A nanobody against a polymerase beta nucleotidyltransferase domain

The starting design was a nanobody that sat against its target mainly through CDR3, with CDR2 resting on a neighbouring helix. The target was a polymerase beta nucleotidyltransferase domain-containing protein from Betaproteobacteria. All structures and binding effects here were computed, and none was measured experimentally.

Target sequence: MLPAVLSTKFPHGQVPDSDRELVVRELAPLLAGRVGVRLFGSRARGDAGIRSDIDLALVSADKLPPDLLARIREALEEAPIPFRTDIVDYRSASPELRQAIDREGIEWIA

Starting nanobody: QVQLQESGGGLVQPGGSLRLSCAASGFTFSDYVMGWFRQAPGKEREFVAASSSYRGRTNYADSVKGRFTISTDNAKNTVYLQMNSLNSGDTAVYYCAAVEGWYGGGRKLSFYAYWGQGTQVTVSS

Structure prediction before any mutation:
């Protein structure tokens, strides 16, 4: 059994709730319920520094439309989020990166 | 399958210039990041420069800003690194790297999916 700390201490990762909520609000309409979003990296592992990036993976069964990736990037660049963001297409990631996302990822959008 | 091949390395005097090339084959992606990294003996591989297909954005390590310029020729599937004002601290093996589907600054080595074999740059008086 995983420790209760993993399920309750950082249920959404080491990202301020207001920043997470803003990201979700900006992305969900673009994803149309067909693309999931998982937080990964240091903020998902719980070892983030004060200025760590927000690393997000787009998880989809199908290849992402090319214009979707551009719209997501523009939406996040325009949002008043005080941290840099990285957006990774899970399907295009290296096997090693996909394994890290699988192991440490926290679902933000289903 | 994507393959990357660097060329243009060599021996150069301090203050000199070199241009590295990285030819990509099998690379047909519309959303890519291309990067240059370098590794000196006994040191970890470090970021040098990156270019993104998203709005042609570029990023540089602080140690090379103003001296190095990354550029691309999409018709030739080639990325370049123009290196000017070289000094002994620039001696390293230089690696080209690439990935599709990443929107970010290009600085994170672990996010790159494809790597070249490297080309040696030696700055020696």
């Amino acid at each position: 059994m995983l420790p209760a700390v993993l399920s309750t201490k950082f249920p959404h990762g080491q990202v301020p709730d207001s920043d997470r909520e803003l990201v979700v609000r900006e992305l969900a309409p673009l994803l149309a319920g067909r693309v999931g979003v998982r937080l990964f990296g240091s903020r998902a592992r719980g070892d983030a520094g004060i200025r760590s990036d927000i690393d997000l993976a787009l998880v989809s069964a199908d290849k992402l439309p090319p214009d979707l990736l551009a719209r997501i990037r523009e939406a996040l660049e325009e949002a008043p989020i005080p941290f840099r963001t990285d957006i990774v297409d899970y399907r295009s990631a290296s096997p090693e990166l996909r394994q890290a996302i699988d192991r440490e990822g926290i679902e933000w959008i289903a | 399958q994507v393959q990357l091949q660097e060329s243009g390395g060599g021996l150069v005097q301090p203050g000199g210039s070199l241009r590295l090339s990285c030819a990509a084959s099998g690379f047909t992606f519309s959303d890519y990041v291309m990067g240059w990294f370098r590794q000196a003996p006994g040191k970890e591989r470090e970021f040098v420069a990156a270019s993104s297909s998203y709005r042609g954005r570029t990023n540089y390590a602080d140690s090379v800003k103003g001296r190095f310029t990354i550029s691309t020729d999409n018709a030739k599937n080639t990325v370049y690194l123009q290196m000017n004002s070289l000094n002994s601290g620039d001696t390293a093996v230089y690696y080209c790297a690439a990935v599709e589907g990443w929107y970010g600054g290009g600085r994170k080595l672990s996010f790159y999916a494809y790597w070249g074999q490297g080309t040696q740059v030696t700055v020696s008086s």

Numbering is sequential along each chain, without an antibody scheme, and every edit was in the binder. In CDR3, Gly101 and Tyr103 paired backbone to backbone with target strand residues Asp89 and Ile87. Lys108 reached into a cluster of target aspartates, and Phe111 lay on a largely hydrophobic patch. From CDR2, Tyr54, Arg55 and Arg57 faced the target's helical Arg73, Glu74 and Glu77. This design was the initial baseline, and only an improvement replaced a baseline.

The first candidate changed Arg55 to Asn and Ala113 to Thr. The arginine had formed a salt bridge with target Glu74, and the alanine had rested against target Ser94. Together the edits were predicted to weaken binding. Asn55 lay against target Arg73, and Thr113 hydrogen-bonded to the target backbone at Ser92. These contacts apparently did not repay those lost, though neither edit could be singled out.

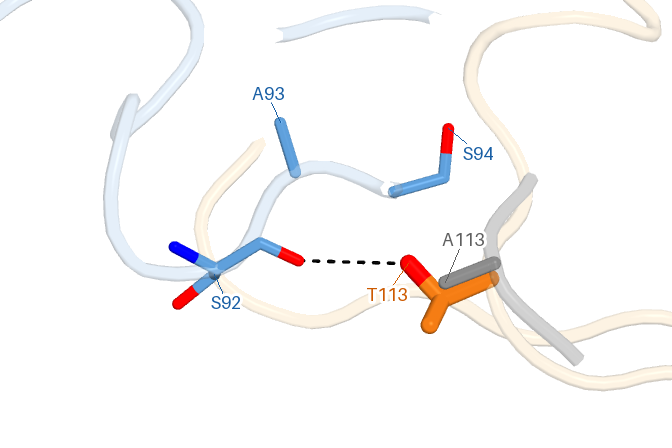
Ala113 to Thr near target Ser92 and Ser94, with the old side chain gray, the new one orange and target residues blue. Each close-up shows one of several predicted models, with close polar atoms joined by dashes; the discussion ignores those that don't recur across predictions.

Next, Gly101 to Tyr came with Ser110 to Phe. The glycine had paired with target Asp89, while the serine had only brushed target Ser94 and Leu97. The prediction was strongly deleterious. No reliable pose emerged, perhaps because one or both rings needed more room than the interface offered.

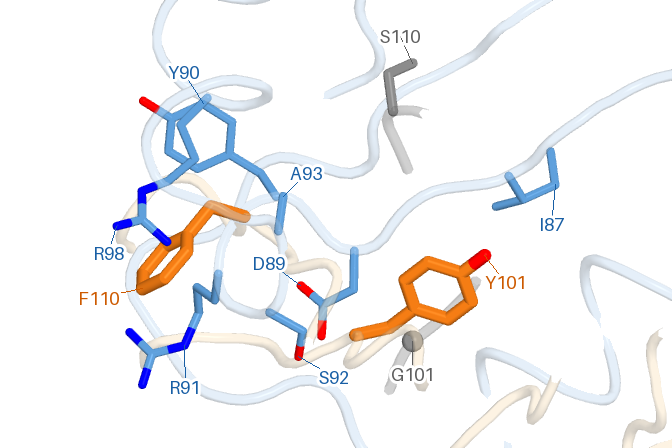
Gly101 to Tyr and Ser110 to Phe, laid onto the earlier pose near target Asp89, Ser92 and Arg98.

Arg57 to Glu reversed a CDR2 charge that had paired with target Glu77 while sitting close to target Arg73. This was predicted to be neutral. Glu57 bridged to Arg73 instead, and binder Tyr103 gained contact with target Ala70. With both charges on the helix, the edit probably traded one ion pair for another.

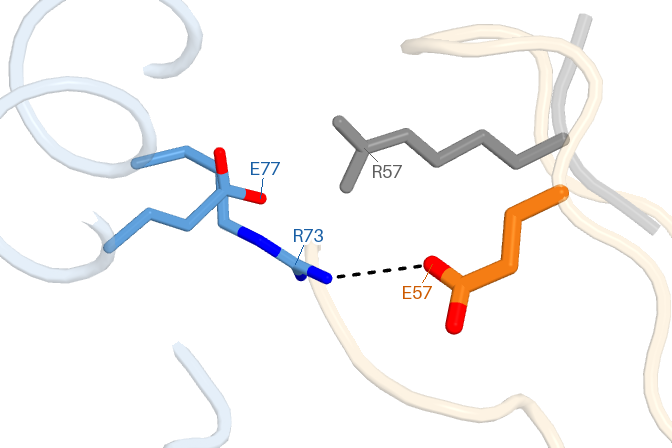
Arg57 to Glu beside target Arg73 and Glu77.

Glu100 to Tyr was combined with Phe111 to Tyr. Glu100 had grazed target Ser92, whereas Phe111 had nestled against target Phe40, Asp86, Val88 and Leu97. Predicted binding weakened greatly, and the nanobody could not be placed with confidence. A hydroxyl on that greasy patch may have been costly, but the new ring at position 100 could also have contributed.

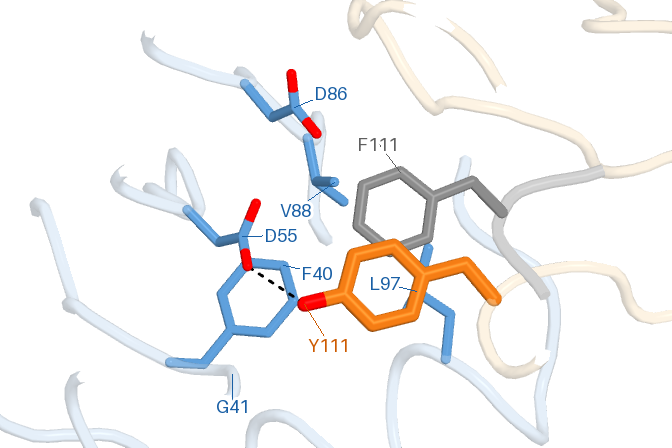
Phe111 to Tyr among target Phe40, Asp86, Val88 and Leu97.

Another candidate paired Phe111 to Tyr, on the same patch, with Tyr112 to His, at a position that had scarcely reached target Ser94. It was predicted to be highly deleterious. Its pose was also uncertain, so suspicion fell on the shared Tyr111, without contacts to confirm it.

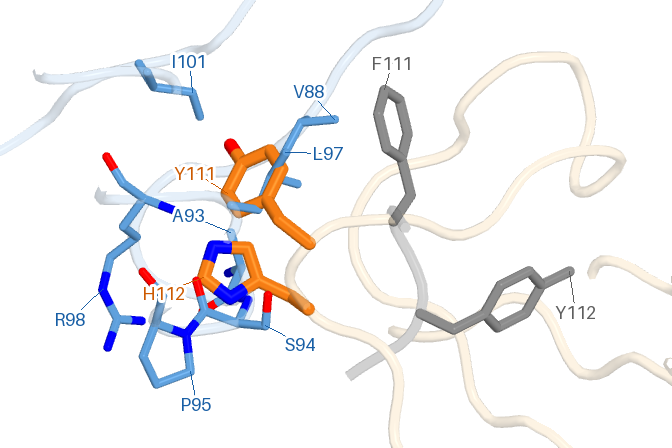
Phe111 to Tyr and Tyr112 to His, laid onto the earlier pose near target Val88, Ser94 and Leu97.

Trp102 to His and Lys108 to Ser followed. The tryptophan had hydrogen-bonded to target Asp86 and leaned on Val88, and the lysine had formed salt bridges with target Asp53, Asp55 and Asp86. The pair was predicted to weaken binding severely and gave no dependable pose. A short, neutral serine cannot balance that acidic cluster, which offered a likely explanation, although shrinking the ring may have mattered too.

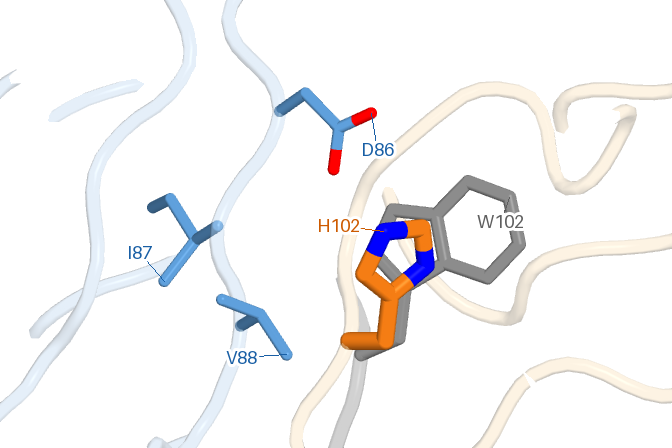
Trp102 to His beside target Asp86, Ile87 and Val88.

Tyr103 to Trp was then tried with Phe111 to Tyr. Tyr103 had lain against target Arg73 and Ile87, and Phe111 on the patch around target Phe40. The computed effect was deleterious. Trp103 kept the old contacts, but Tyr111 and binder Lys108 both lost their packing against target Asp86, and binder Ala113 left target Ser94. The hydroxyl again seemed a plausible cause, though it was not isolated.

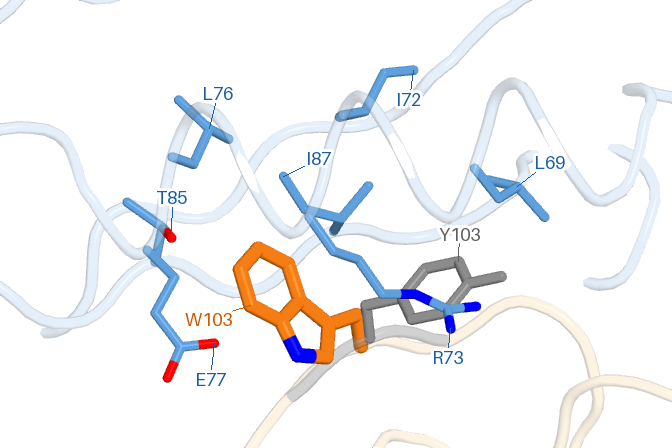
Tyr103 to Trp among target Leu69, Arg73 and Ile87.

Arg55 to Tyr and Gly101 to Asp altered the partners of target Glu74 and Asp89, respectively. This candidate was predicted to bind more weakly. Tyr55 took over contact with target Arg73 from binder Tyr54, and binder Lys108 lost its packing against target Asp86. Asp101 kept the backbone pairing, touched target Leu69 and hydrogen-bonded to Ser92, but its carboxylate sat near that of Asp89. Repulsion there may have outweighed the gains.

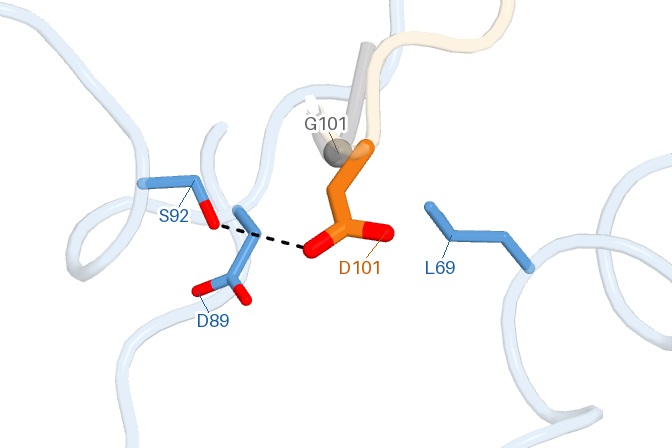
Gly101 to Asp near target Leu69, Asp89 and Ser92.

Arg107 to Asp reversed a CDR3 charge that had sat close to target Arg84. The edit was predicted to strengthen binding. Asp107 formed a salt bridge with Arg84, and binder Tyr54 gained a hydrogen bond to target Glu77. Turning repulsion into attraction was the likely reason, and Asp107 was carried forward in the new baseline.

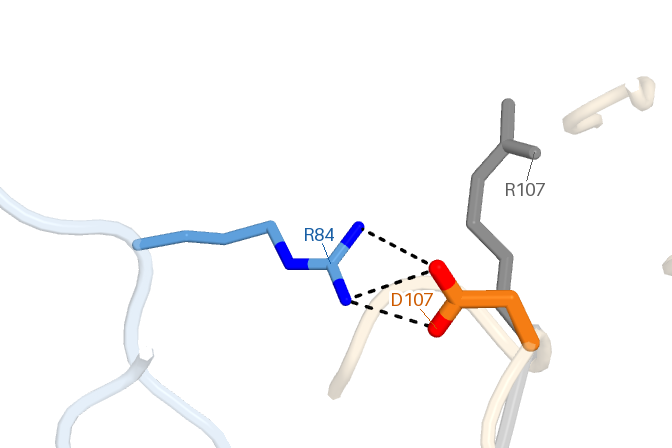
Arg107 to Asp beside target Arg84.

Tyr103 to Phe removed the hydroxyl from a ring that, in this baseline, touched target Leu69, Arg73 and Ile87. Predicted binding was essentially unchanged. Phe103 stopped packing against Ile87 but kept the backbone hydrogen bond to it and the helix contacts, suggesting that the hydroxyl added little.

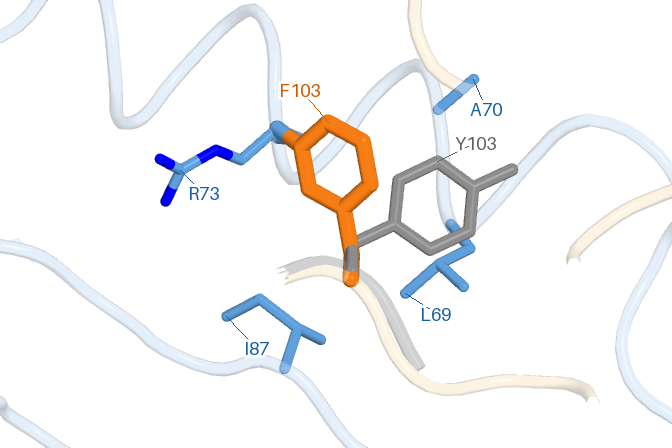
Tyr103 to Phe among target Leu69, Arg73 and Ile87.

Asp107 to Phe put an aromatic ring in place of the salt-bridge partner of target Arg84. It was predicted to be deleterious. The ring only skimmed Arg84, and binder Tyr54 lost contacts with target Glu74 and Glu77. This supported the idea that negative charge was what suited position 107.

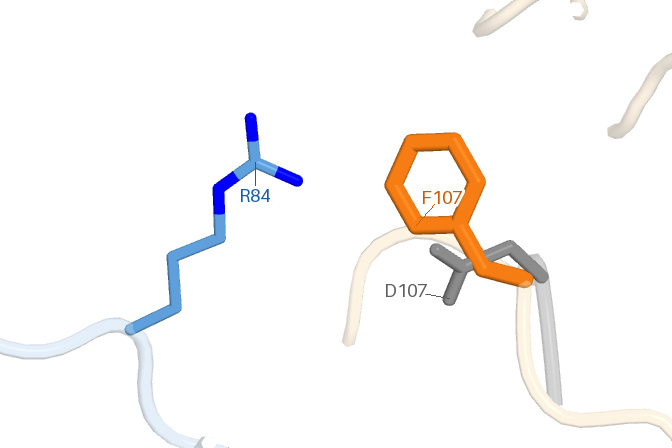
Asp107 to Phe beside target Arg84.

Gly101 to Ser added a small side chain where the backbone paired with target Asp89. The prediction was neutral. Ser101 kept that pairing and rested against Asp89, while binder Phe111 gained target Asp55 and binder Tyr54 lost target Glu74. There seemed to be room here for a small, uncharged residue.

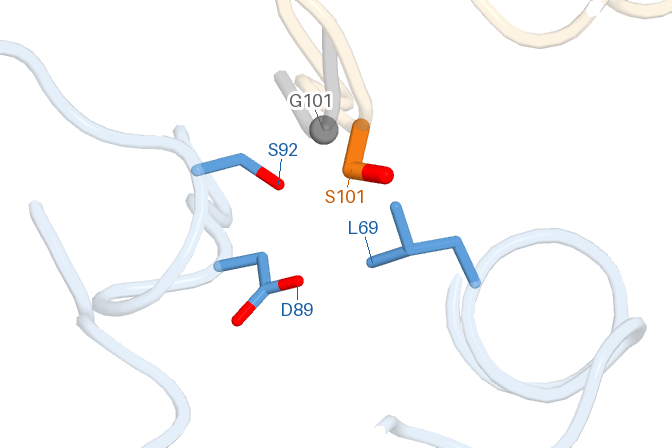
Gly101 to Ser near target Leu69, Asp89 and Ser92.

Val99 to Ile enlarged a CDR3 residue in glancing contact with target Ser92. Binding was predicted to weaken. Ile99 remained just as peripheral, and although binder Tyr54 lost target Glu74, the neutral Ser101 candidate had lost that too. The contacts did not explain this result.

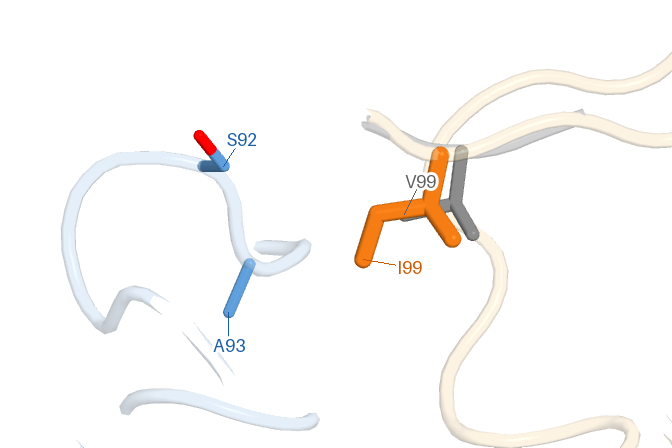
Val99 to Ile near target Ser92 and Ala93.

Arg55 to Gln came with Tyr103 to Val. In this baseline Arg55 had paired with target Glu77, and Tyr103 had lain against target Leu69, Arg73 and Ile87. The combination was predicted to be beneficial, and both edits joined Asp107 in the baseline. Gln55 had no consistent partner and binder Tyr54 stopped packing against target Glu74, while Val103 kept the tyrosine's contacts, including the backbone bond to Ile87. Valine favors extended backbones and may have suited the strand pairing, but the contacts showed no clear gain, and neither edit could be credited alone.

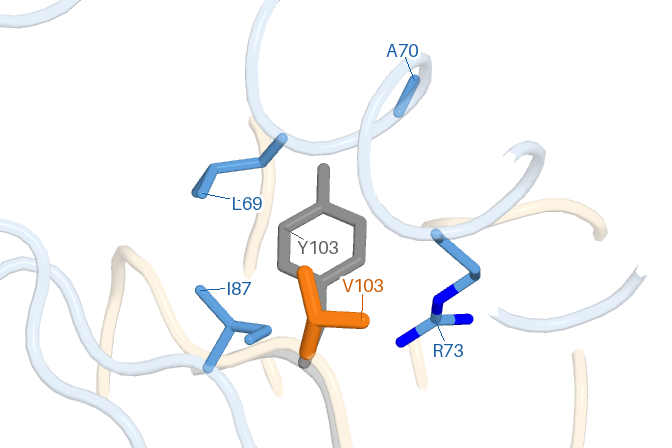
Tyr103 to Val among target Leu69, Arg73 and Ile87.

Gly104 to Ala added a methyl group where CDR3 had passed lightly over target Arg73, Thr85 and Asp86. Predicted binding weakened sharply. Ala104 touched target Arg84 and made a backbone hydrogen bond to Asp86, and binder Glu100 engaged target Ser92. However, binder Gly101 and Trp102 lost their hydrogen bonds to target Asp89 and Asp86. The loop probably needed glycine's small size or backbone freedom to lie along the strand.

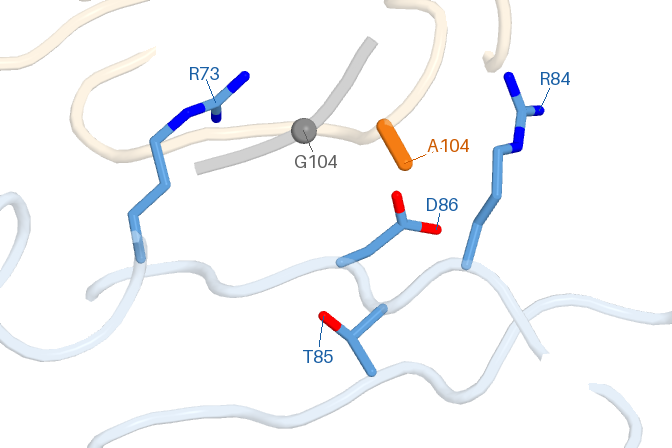
Gly104 to Ala near target Arg73, Arg84, Thr85 and Asp86.

Glu100 to Asn and Phe111 to His changed a marginal neighbour of target Ser92 and the ring covering target Phe40, Asp55, Asp86, Val88 and Leu97. The pair was predicted to be strongly deleterious. Asn100 stayed marginal, His111 retained only Phe40 and Val88, and the CDR2 contacts shifted along the helix. The smaller, more polar ring likely covered the patch poorly, though a contribution from Asn100 could not be excluded.

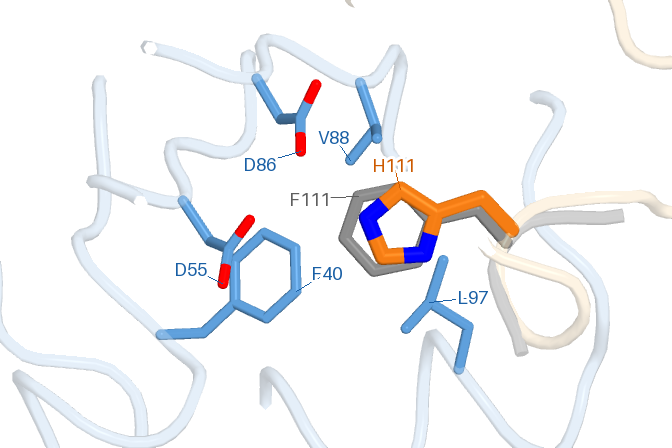
Phe111 to His among target Phe40, Asp86, Val88 and Leu97.

Arg57 to Tyr and Lys108 to Arg replaced the partners of target Glu77 and the aspartate cluster, respectively. Their combined effect was predicted to be neutral. Tyr57 hardly reached target Arg73, and binder Asp31 and Tyr54 picked up target Pro66. Arg108 kept the salt bridges to target Asp53, Asp55 and Asp86, suggesting that either positive side chain could serve there.

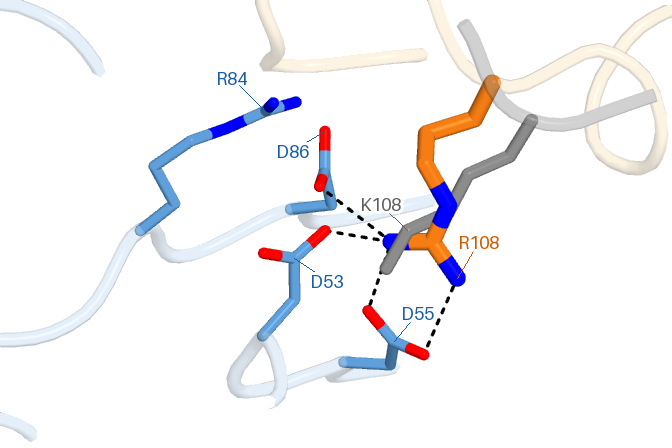
Lys108 to Arg beside target Asp53, Asp55 and Asp86.

Tyr54 to Arg replaced a CDR2 ring that had rested on target Ala70 and Arg73 and hydrogen-bonded to Glu74. Predicted binding stayed about the same. Arg54 found no lasting contact, but binder Gln55 now lay against Arg73 and hydrogen-bonded to it, which may have compensated.

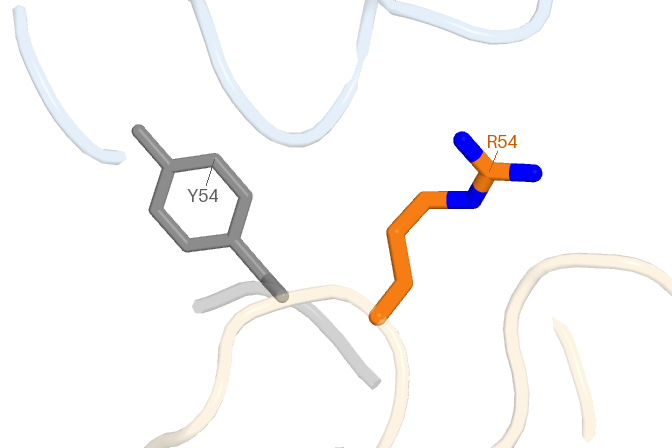
Tyr54 to Arg, with the old binder laid onto the new pose and no target residue close enough to be drawn.

The best design overall carried Arg55 to Gln, Tyr103 to Val and Arg107 to Asp. It had a confidently modelled interface and was predicted to bind far more strongly than the start.

Final nanobody: QVQLQESGGGLVQPGGSLRLSCAASGFTFSDYVMGWFRQAPGKEREFVAASSSYQGRTNYADSVKGRFTISTDNAKNTVYLQMNSLNSGDTAVYYCAAVEGWVGGGDKLSFYAYWGQGTQVTVSS

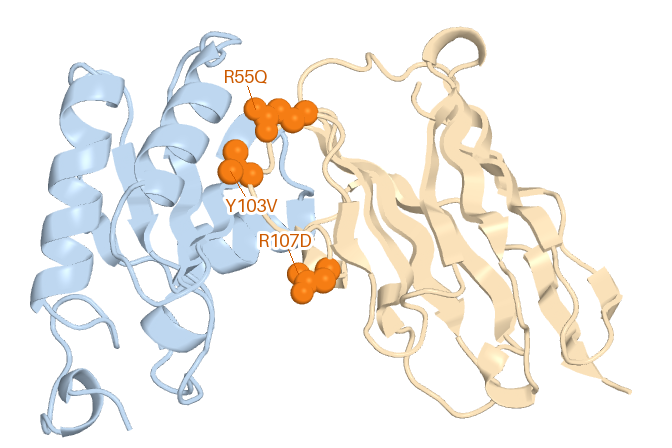
The final complex, with the target pale blue, the binder pale orange and the side chains that differ from the start as orange spheres.

For this target, the predictions favored a CDR3 paired backbone to backbone with target Ile87 and Asp89. That meant glycine or serine at binder position 101, a hydrophobic residue such as valine at 103 and glycine at 104, with Trp102 retained against target Asp86. They also favored an acid at 107 facing target Arg84, lysine or arginine at 108 in the aspartate cluster, and phenylalanine at 111 on target Phe40, Val88 and Leu97. CDR2 was more forgiving, particularly at 54 and 57. The predictions argued against enlarging Gly104 or Val99 and against giving up the acid at 107. On the less certain evidence of paired edits, they also disfavored bulk or negative charge at 101, loss of the positive charge at 108 and a more polar ring at 111.